User: This site on the ribonuclease VapC from Chloroflexota mixes acidic and basic side chains with exposed nonpolar ones. How does a minibinder cover the greasy parts while satisfying the polar groups around them?

Target sequence: MARYLLDTNVLILHLRERRDITAMLEKWIRIHHLFISVVTRTEILAGMRPHEEKRTMELLESLDNIPIDGAIADRAGRLIYQYARRGVVLSLADALIAATALEHDLILVTTNPKHFPMPELALYPVE

Starting binder: MTASEILKALGITHLQFAKMLKNAGYAEVDREAREKGLTPEEVWAKRQEVGERVREKMRALFN

Backbone model:
């Protein structure tokens, strides 16, 4: 049994009915503990159309939503600072998602593993 | 007939079923929060307990 943090694009693929992602999530919800950050919740709601709200809320509410606390905020800020000194710009959203995974010992499921250069972050890439 | 086959016959996905269980548990936490004046930290802890119970129920019913 694993503890997975799903990134925003994984949810978008599910909402667009990509069959392999939908089948994966239907299998995983029986076996694993599935989370999202409230950052992902915000991004999904910001991008949805009004007629999509019922399906979108059903998905978001089927997953455990992790709030941003001070520890996650602090870690995200330090990641942004550290990587900026190396010439790598982390978006606020990516830093908060990475920090959530690190603080809660989660495996980050992502379509964009190159956005997460941290060696300490466990990744599950999805195409 | 397995629990998964019953859900399929009813047209309910495993994600939708997990949501239904989670919503029921959250409603109980919200009711307790109003009755007892729970702090935000207490509500969060109880919501995490709901998440754990739903996960265990999903595993027991479908695996």
């Amino acid at each position: 049994m694993a503890r997975y943090l799903l990134d925003t694009n994984v949810l978008i693929l599910h909402l667009r009915e990509r069959r392999d992602i939908t089948a994966m999530l239907e299998k995983w919800i029986r076996i694993h503990h599935l989370f999202i950050s409230v950052v992902t919740r915000t991004e999904i709601l910001a991008g949805m159309r009004p007629h999509e709200e019922k399906r979108t809320m059903e998905l978001l509410e089927s997953l455990d939503n992790i709030p941003i606390d001070g520890a996650i905020a602090d870690r995200a800020g330090r990641l942004i600072y550290q990587y900026a000194r190396r010439g790598v710009v982390l978006s606020l959203a990516d830093a908060l998602i990475a920090a959530t995974a690190l603080e809660h010992d989660l495996i980050l499921v992502t379509t964009n593993p190159k956005h997460f250069p941290m060696p300490e972050l466990a990744l599950y890439p999805v195409e | 007939m397995t629990a998964s086959e019953i859900l399929k016959a009813l047209g309910i996905t495993h994600l939708q079923f997990a949501k239904m269980l989670k919503n029921a548990g959250y409603a109980e936490v919200d009711r307790e929060a109003r009755e007892k004046g729970l702090t935000p930290e207490e509500v969060w802890a109880k919501r995490q307990e709901v998440g754990e119970r739903v996960r265990e129920k999903m595993r027991a019913l479908f695996n």

Advisor: It has to match shape and chemistry position by position, so we compare each design with the current lead, initially the starting binder. All structures and binding changes here are computed, and none is confirmed by experiment.

User: What does A18V do?

Advisor: Ala18, in the binder's second helix, rests against target Ile29. The edit is predicted to be neutral. Valine also reaches target Ser62, but binder Met58 loses contact with Ile29, which may cancel the gain.

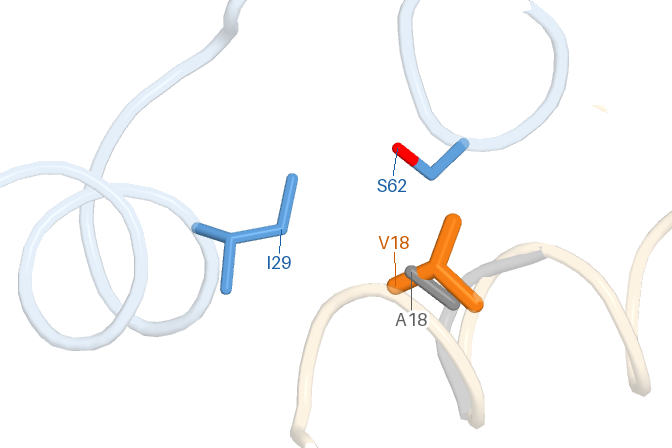
A18V beside target Ile29 and Ser62, with the old side chain gray, the new one orange and target residues blue. Dashes in these pictures mark polar contacts in a single prediction; the text goes by what most predictions agree on, which may be fewer bonds.

User: And A18D, at that same Ile29 contact?

Advisor: This design ranks worse. Its pose is uncertain, but burying a carboxylate against a nonpolar side chain is probably costly.

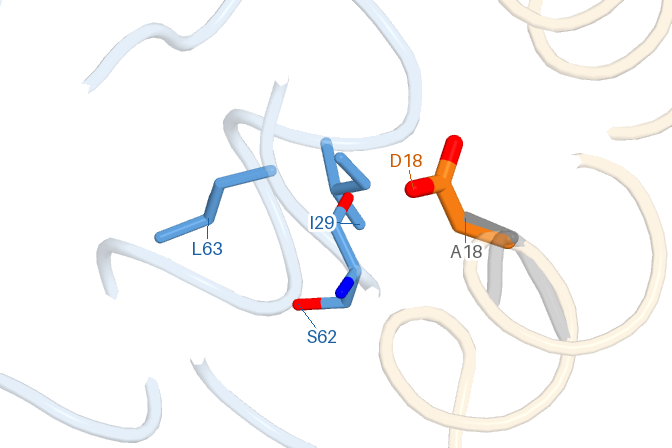
A18D overlaid on the earlier pose, near target Ile29, Ser62 and Leu63.

User: What about G51F?

Advisor: Gly51, in the binder's third helix, only grazes target Asp64. The modelled interaction gets weaker. No reliable pose emerges; there may be too little room for a ring.

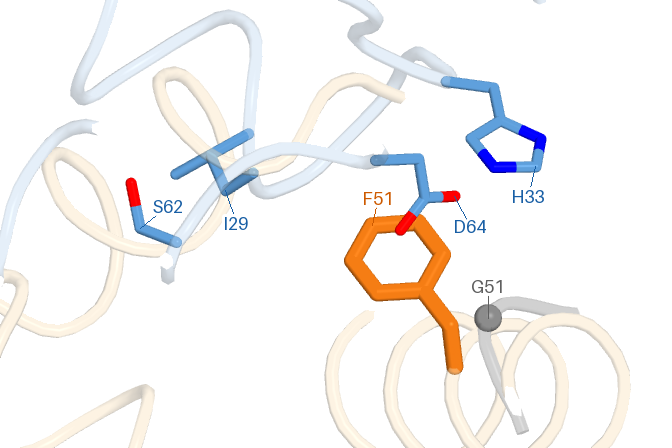
G51F overlaid on the earlier pose, among target Ile29, His33, Ser62 and Asp64.

User: How does M58S fare?

Advisor: Met58, in the same helix, lies against target Ile29. Serine is expected to reduce affinity. Its contacts are unresolved, but a short polar group would plausibly leave Ile29 less covered.

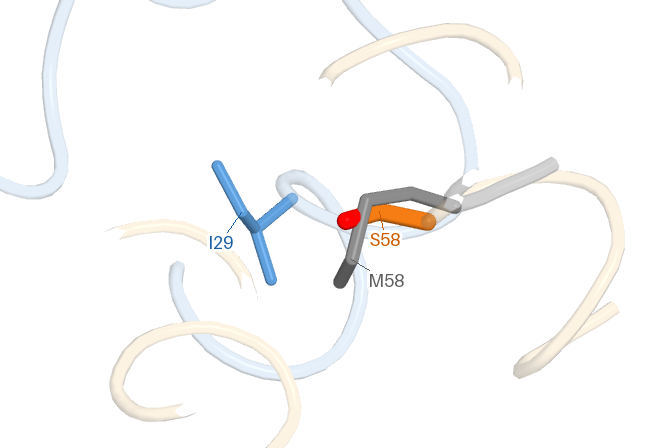
M58S superimposed on the earlier pose, beside target Ile29.

User: And T13S?

Advisor: Binder Thr13, in a loop, touches target Glu26 and hydrogen-bonds to it. The design ranks about the same. Serine keeps that bond, suggesting the hydroxyl matters more than the methyl, although binder Gln16 loses its bond to target Glu58.

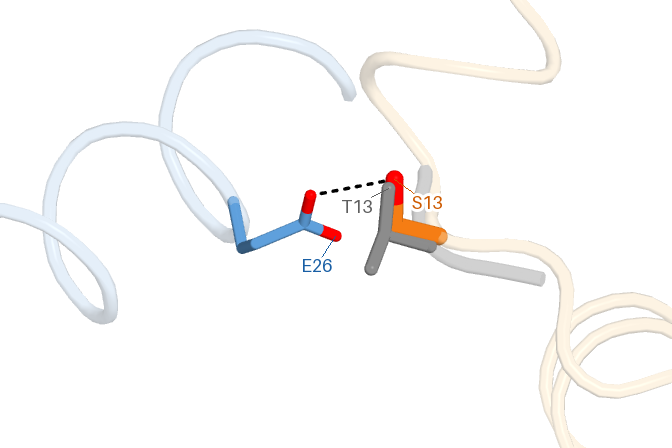
T13S beside target Glu26.

User: What if T13N changes that Glu26 partner instead?

Advisor: That is predicted to be deleterious. The geometry is uncertain, but the longer amide may be unable to reproduce the hydroxyl's bond.

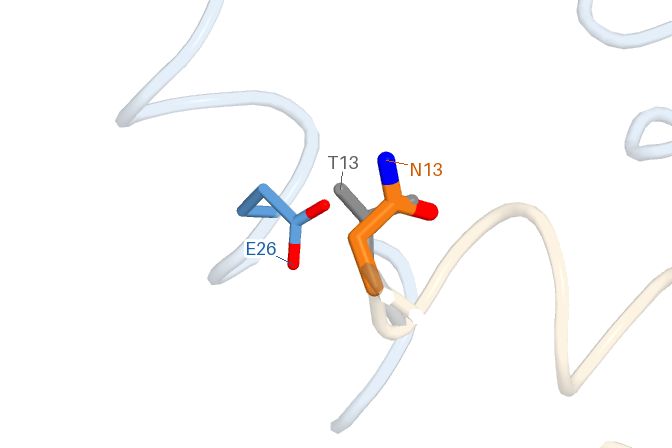
T13N next to target Glu26.

User: What happens with H14R?

Advisor: Binder His14, in the second helix, hydrogen-bonds to target Glu26 through both backbone and side chain, and leans on target Arg30. Arginine ranks worse. It has no dependable pose, though repulsion from Arg30 is a reasonable guess.

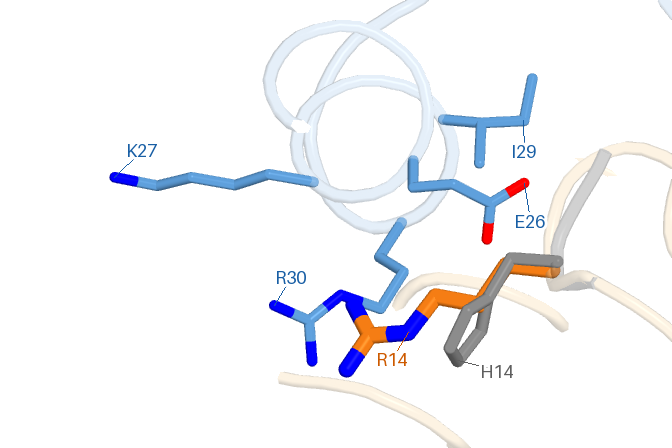
H14R overlaid on the earlier pose, near target Glu26 and Arg30.

User: And K22L?

Advisor: Lys22, in the binder's second helix, forms a salt bridge with target Asp64. The modelled interaction weakens. Leucine cannot be placed confidently, but losing the charge pair is the likely cause.

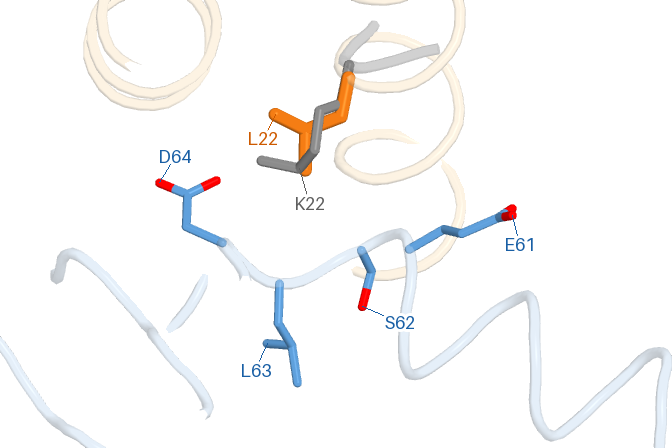
K22L superimposed on the earlier pose, near target Ser62 and Asp64.

User: What does F62L do?

Advisor: Phe62, in the binder's third helix, lies against target Arg30. Leucine is expected to reduce affinity. The pose is unresolved; perhaps a flat ring suits arginine better than a branched chain does.

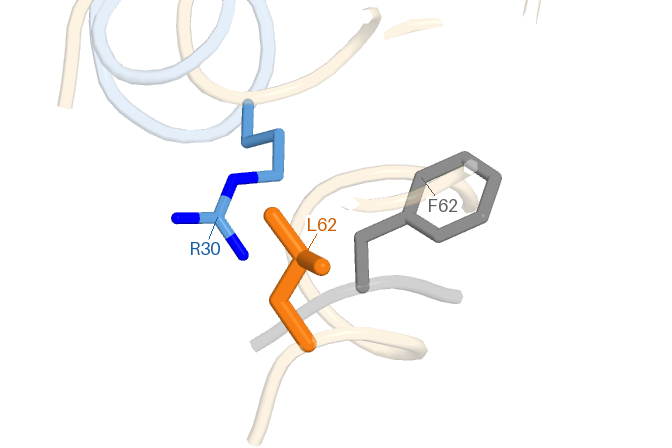
F62L overlaid on the earlier pose, beside target Arg30.

User: How about H14S, where histidine meets target Glu26 and Arg30?

Advisor: The ranking is essentially unchanged, so the starting binder remains the current lead. Serine hydrogen-bonds to both residues, and binder Ser4 gains a bond to Arg30. Two losses may offset this: binder Leu15's packing against Glu26, and binder Asn63's bond to the Arg30 backbone.

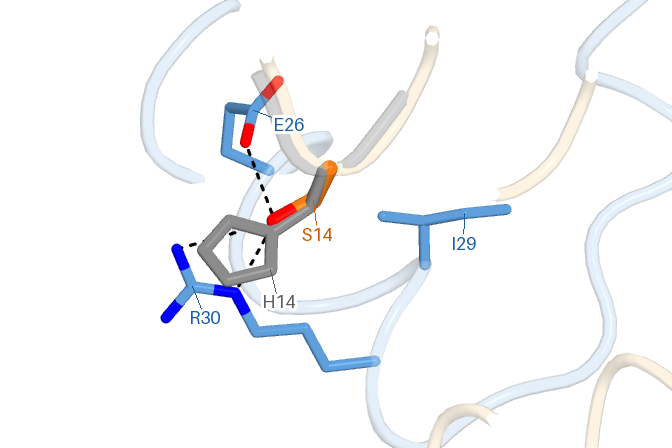
H14S with target Glu26, Ile29 and Arg30.

User: And K19F?

Advisor: Lys19, in the binder's second helix, lies across target Glu58, Glu61 and Ser62. The modelled interaction gets stronger, and this design becomes the current lead. Phenylalanine touches the same residues, although the binder loses its Leu15 contact with Ser62 and its Gln16 bond to Glu58. Lysine forms no salt bridge here, so a ring probably makes better use of the carbon-rich stems of these glutamates.

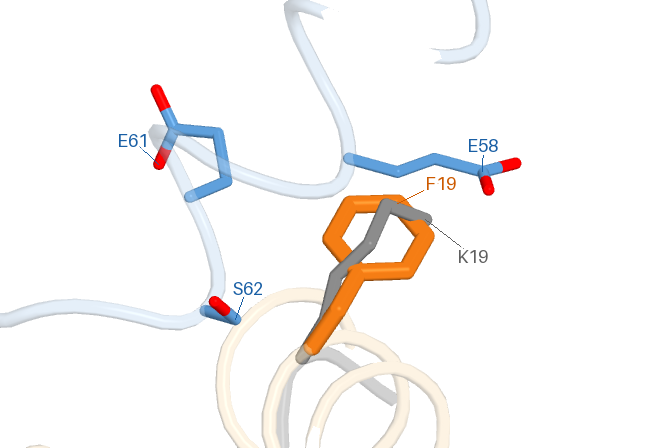
K19F against target Glu58, Glu61 and Ser62.

User: With Phe19 retained, what does H14N do?

Advisor: Binder His14 still engages target Glu26 and Arg30. Asparagine is predicted to be neutral and is not kept. It bonds to Glu26 and touches Arg30, while the binder gains packing at Leu15 and Trp44 but loses hydrogen bonds from Thr13 and Asn63. Compact polar residues seem interchangeable here.

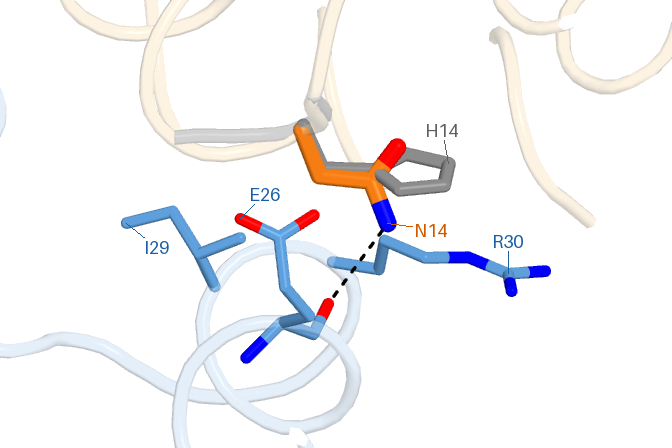
H14N with target Glu26, Ile29 and Arg30.

User: What about R55H?

Advisor: Binder Arg55, in the third helix, contacts target Met1 and His33. Histidine is expected to enhance affinity greatly and joins the current lead. It keeps both contacts, adds packing against target His32 and hydrogen-bonds to that residue's backbone. The compact ring probably positions its polar group more precisely than flexible arginine can.

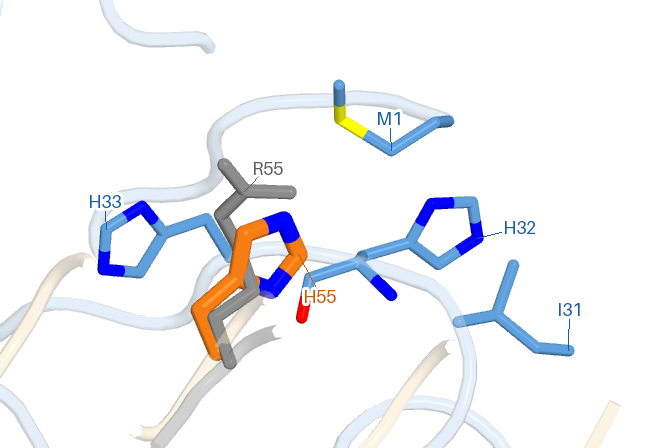
R55H among target Met1, Ile31, His32 and His33.

User: How does H14S/L15F/K22R compare?

Advisor: In the current lead, binder His14 engages target Glu26 and Arg30. Neighbouring Leu15 touches target Ile29 and bonds to Glu26 through its backbone, while binder Lys22 meets target Ser62 and Asp64. The combination ranks far worse.

Ser14 bonds to Glu26 and Arg30, and Arg22 keeps the salt bridge. Phe15 reaches more of the target, including Leu25, Leu59 and Leu63, but loses its backbone bond, and binder Thr13 also lets go of Glu26. The bulky ring may disrupt those bonds, although no design isolates it.

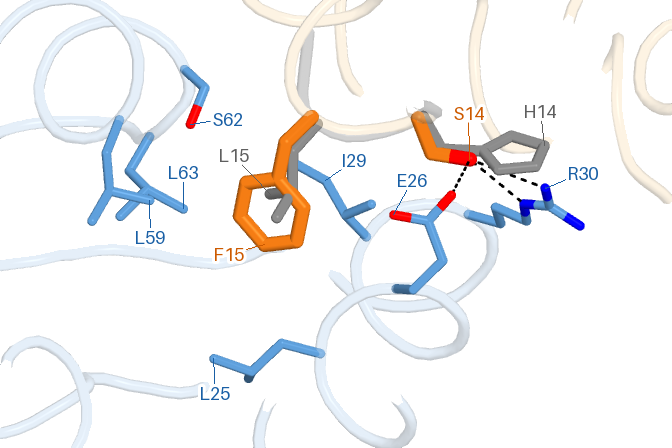
L15F and H14S near target Leu25, Glu26, Ile29, Arg30 and Leu63.

User: And S4E?

Advisor: Ser4, in the binder's first helix, has no persistent target contact. Predicted affinity hardly changes, and the edit is not kept. Binder Leu15 regains packing against target Glu26, but glutamate finds no steady partner either, which probably explains the indifference.

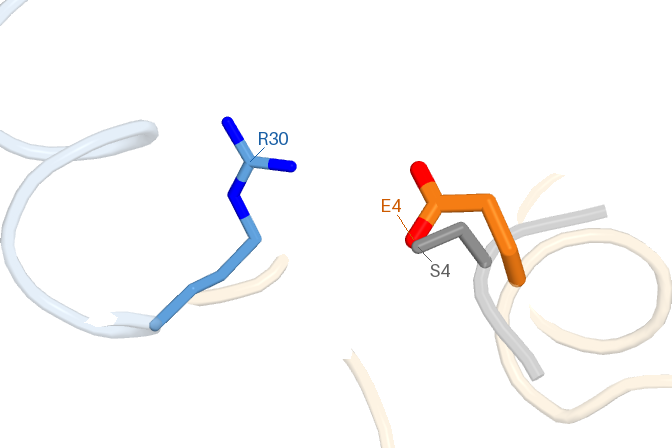
S4E shown with target Arg30.

User: What does N23Q/W44E/R59L do?

Advisor: Binder Asn23, in the second helix, makes no lasting contact. In the third, Trp44 touches target Ile66 and Pro67, and Arg59 touches target Met1 and Ile31. The set is predicted to be beneficial, and all three edits enter the current lead.

Gln23 brushes target Glu61, Glu44 keeps Pro67, and Leu59 keeps Met1. These contacts do not explain the gain, and no single edit can take the credit.

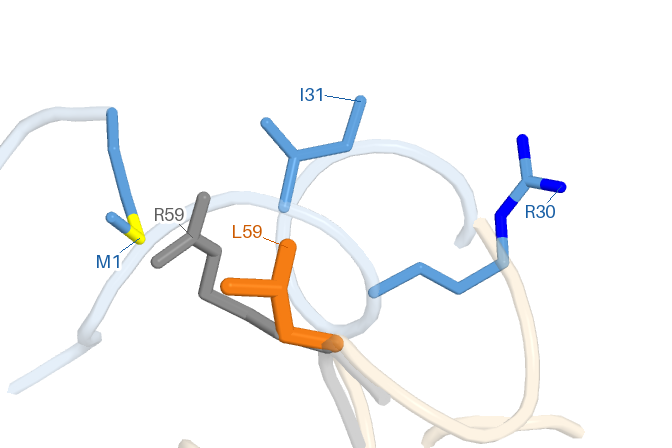
R59L near target Met1, Arg30 and Ile31.

User: And T13R/L15M/H55F?

Advisor: Binder Thr13 bonds to target Glu26, binder Leu15 meets Glu26 and Ile29, and binder His55 sits against Met1, His32 and His33. The modelled interaction gets much weaker, so the current lead stands.

Arg13 loses the Glu26 bond and approaches the target's like-charged Arg55. Met15 adds contacts with target Leu25 and Leu63, while Phe55 keeps its packing but cannot bond to the His32 backbone. Binder His14 also loses its side-chain bond to Glu26. Repulsion and lost hydrogen bonds probably outweigh the extra packing, though the edits' shares are unknown.

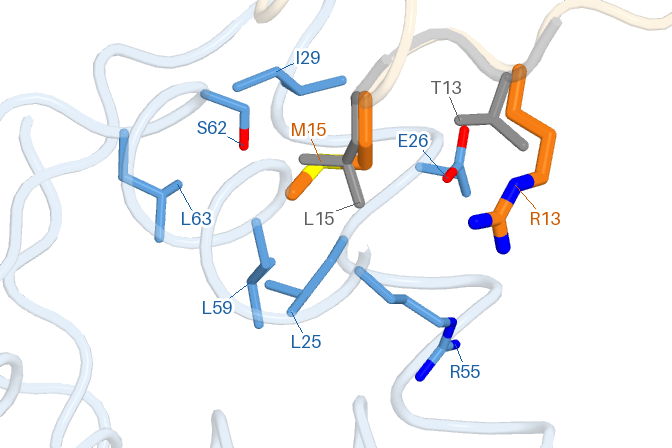
L15M and T13R near target Leu25, Glu26, Ile29 and Arg55.

User: What about E44I?

Advisor: Binder Glu44 rests on target Pro67. The design ranks about the same, and glutamate stays. Isoleucine only skims Pro67, suggesting this contact contributes little.

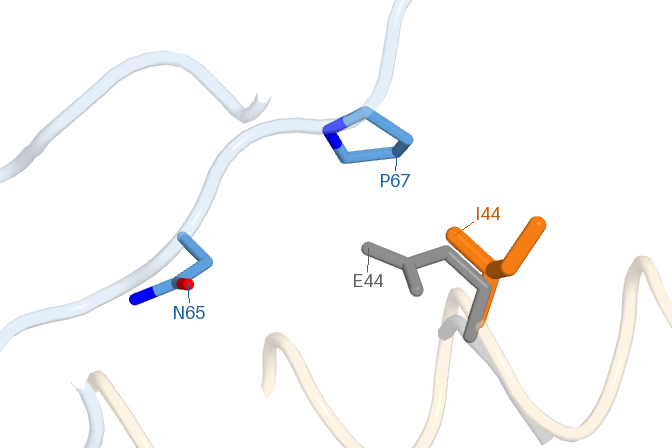
E44I near target Asn65 and Pro67.

User: Which design is best overall?

Advisor: The one carrying K19F/N23Q/W44E/R55H/R59L, which ranks far better than the start and has a confidently predicted interface.

Its sequence: MTASEILKALGITHLQFAFMLKQAGYAEVDREAREKGLTPEEVEAKRQEVGERVHEKMLALFN

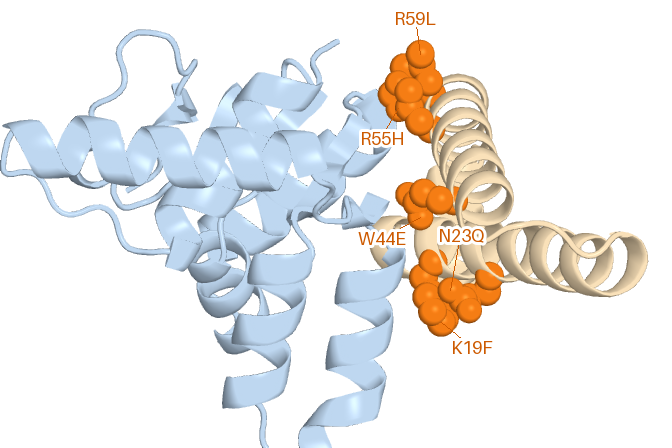
The whole final complex, with the target pale blue, the binder pale orange and side chains that differ from the start as orange spheres.

User: So what does this target want from a binder?

Advisor: The predictions favor histidine at binder position 55, bonding to the backbone of target His32, and phenylalanine at 19, covering target Glu58, Glu61 and Ser62. Around target Glu26, they favor a hydroxyl at binder position 13, a compact polar residue at 14, and intact backbone bonds from 14 and 15.

Target Ile29 is best served by nonpolar binder residues: Leu15, Met58, and alanine or valine at 18. Binder Lys22 supplies a positive partner for target Asp64, and binder Phe62 a ring for target Arg30. The binder's Gln23, Glu44 and Leu59 are favored as a group, although position 44, like 4, tolerates change.

The predictions disfavor aspartate at binder position 18, asparagine at 13, arginine at 14 and a bulky ring at 51. They also suggest avoiding extra packing that comes at the expense of hydrogen bonds to target Glu26.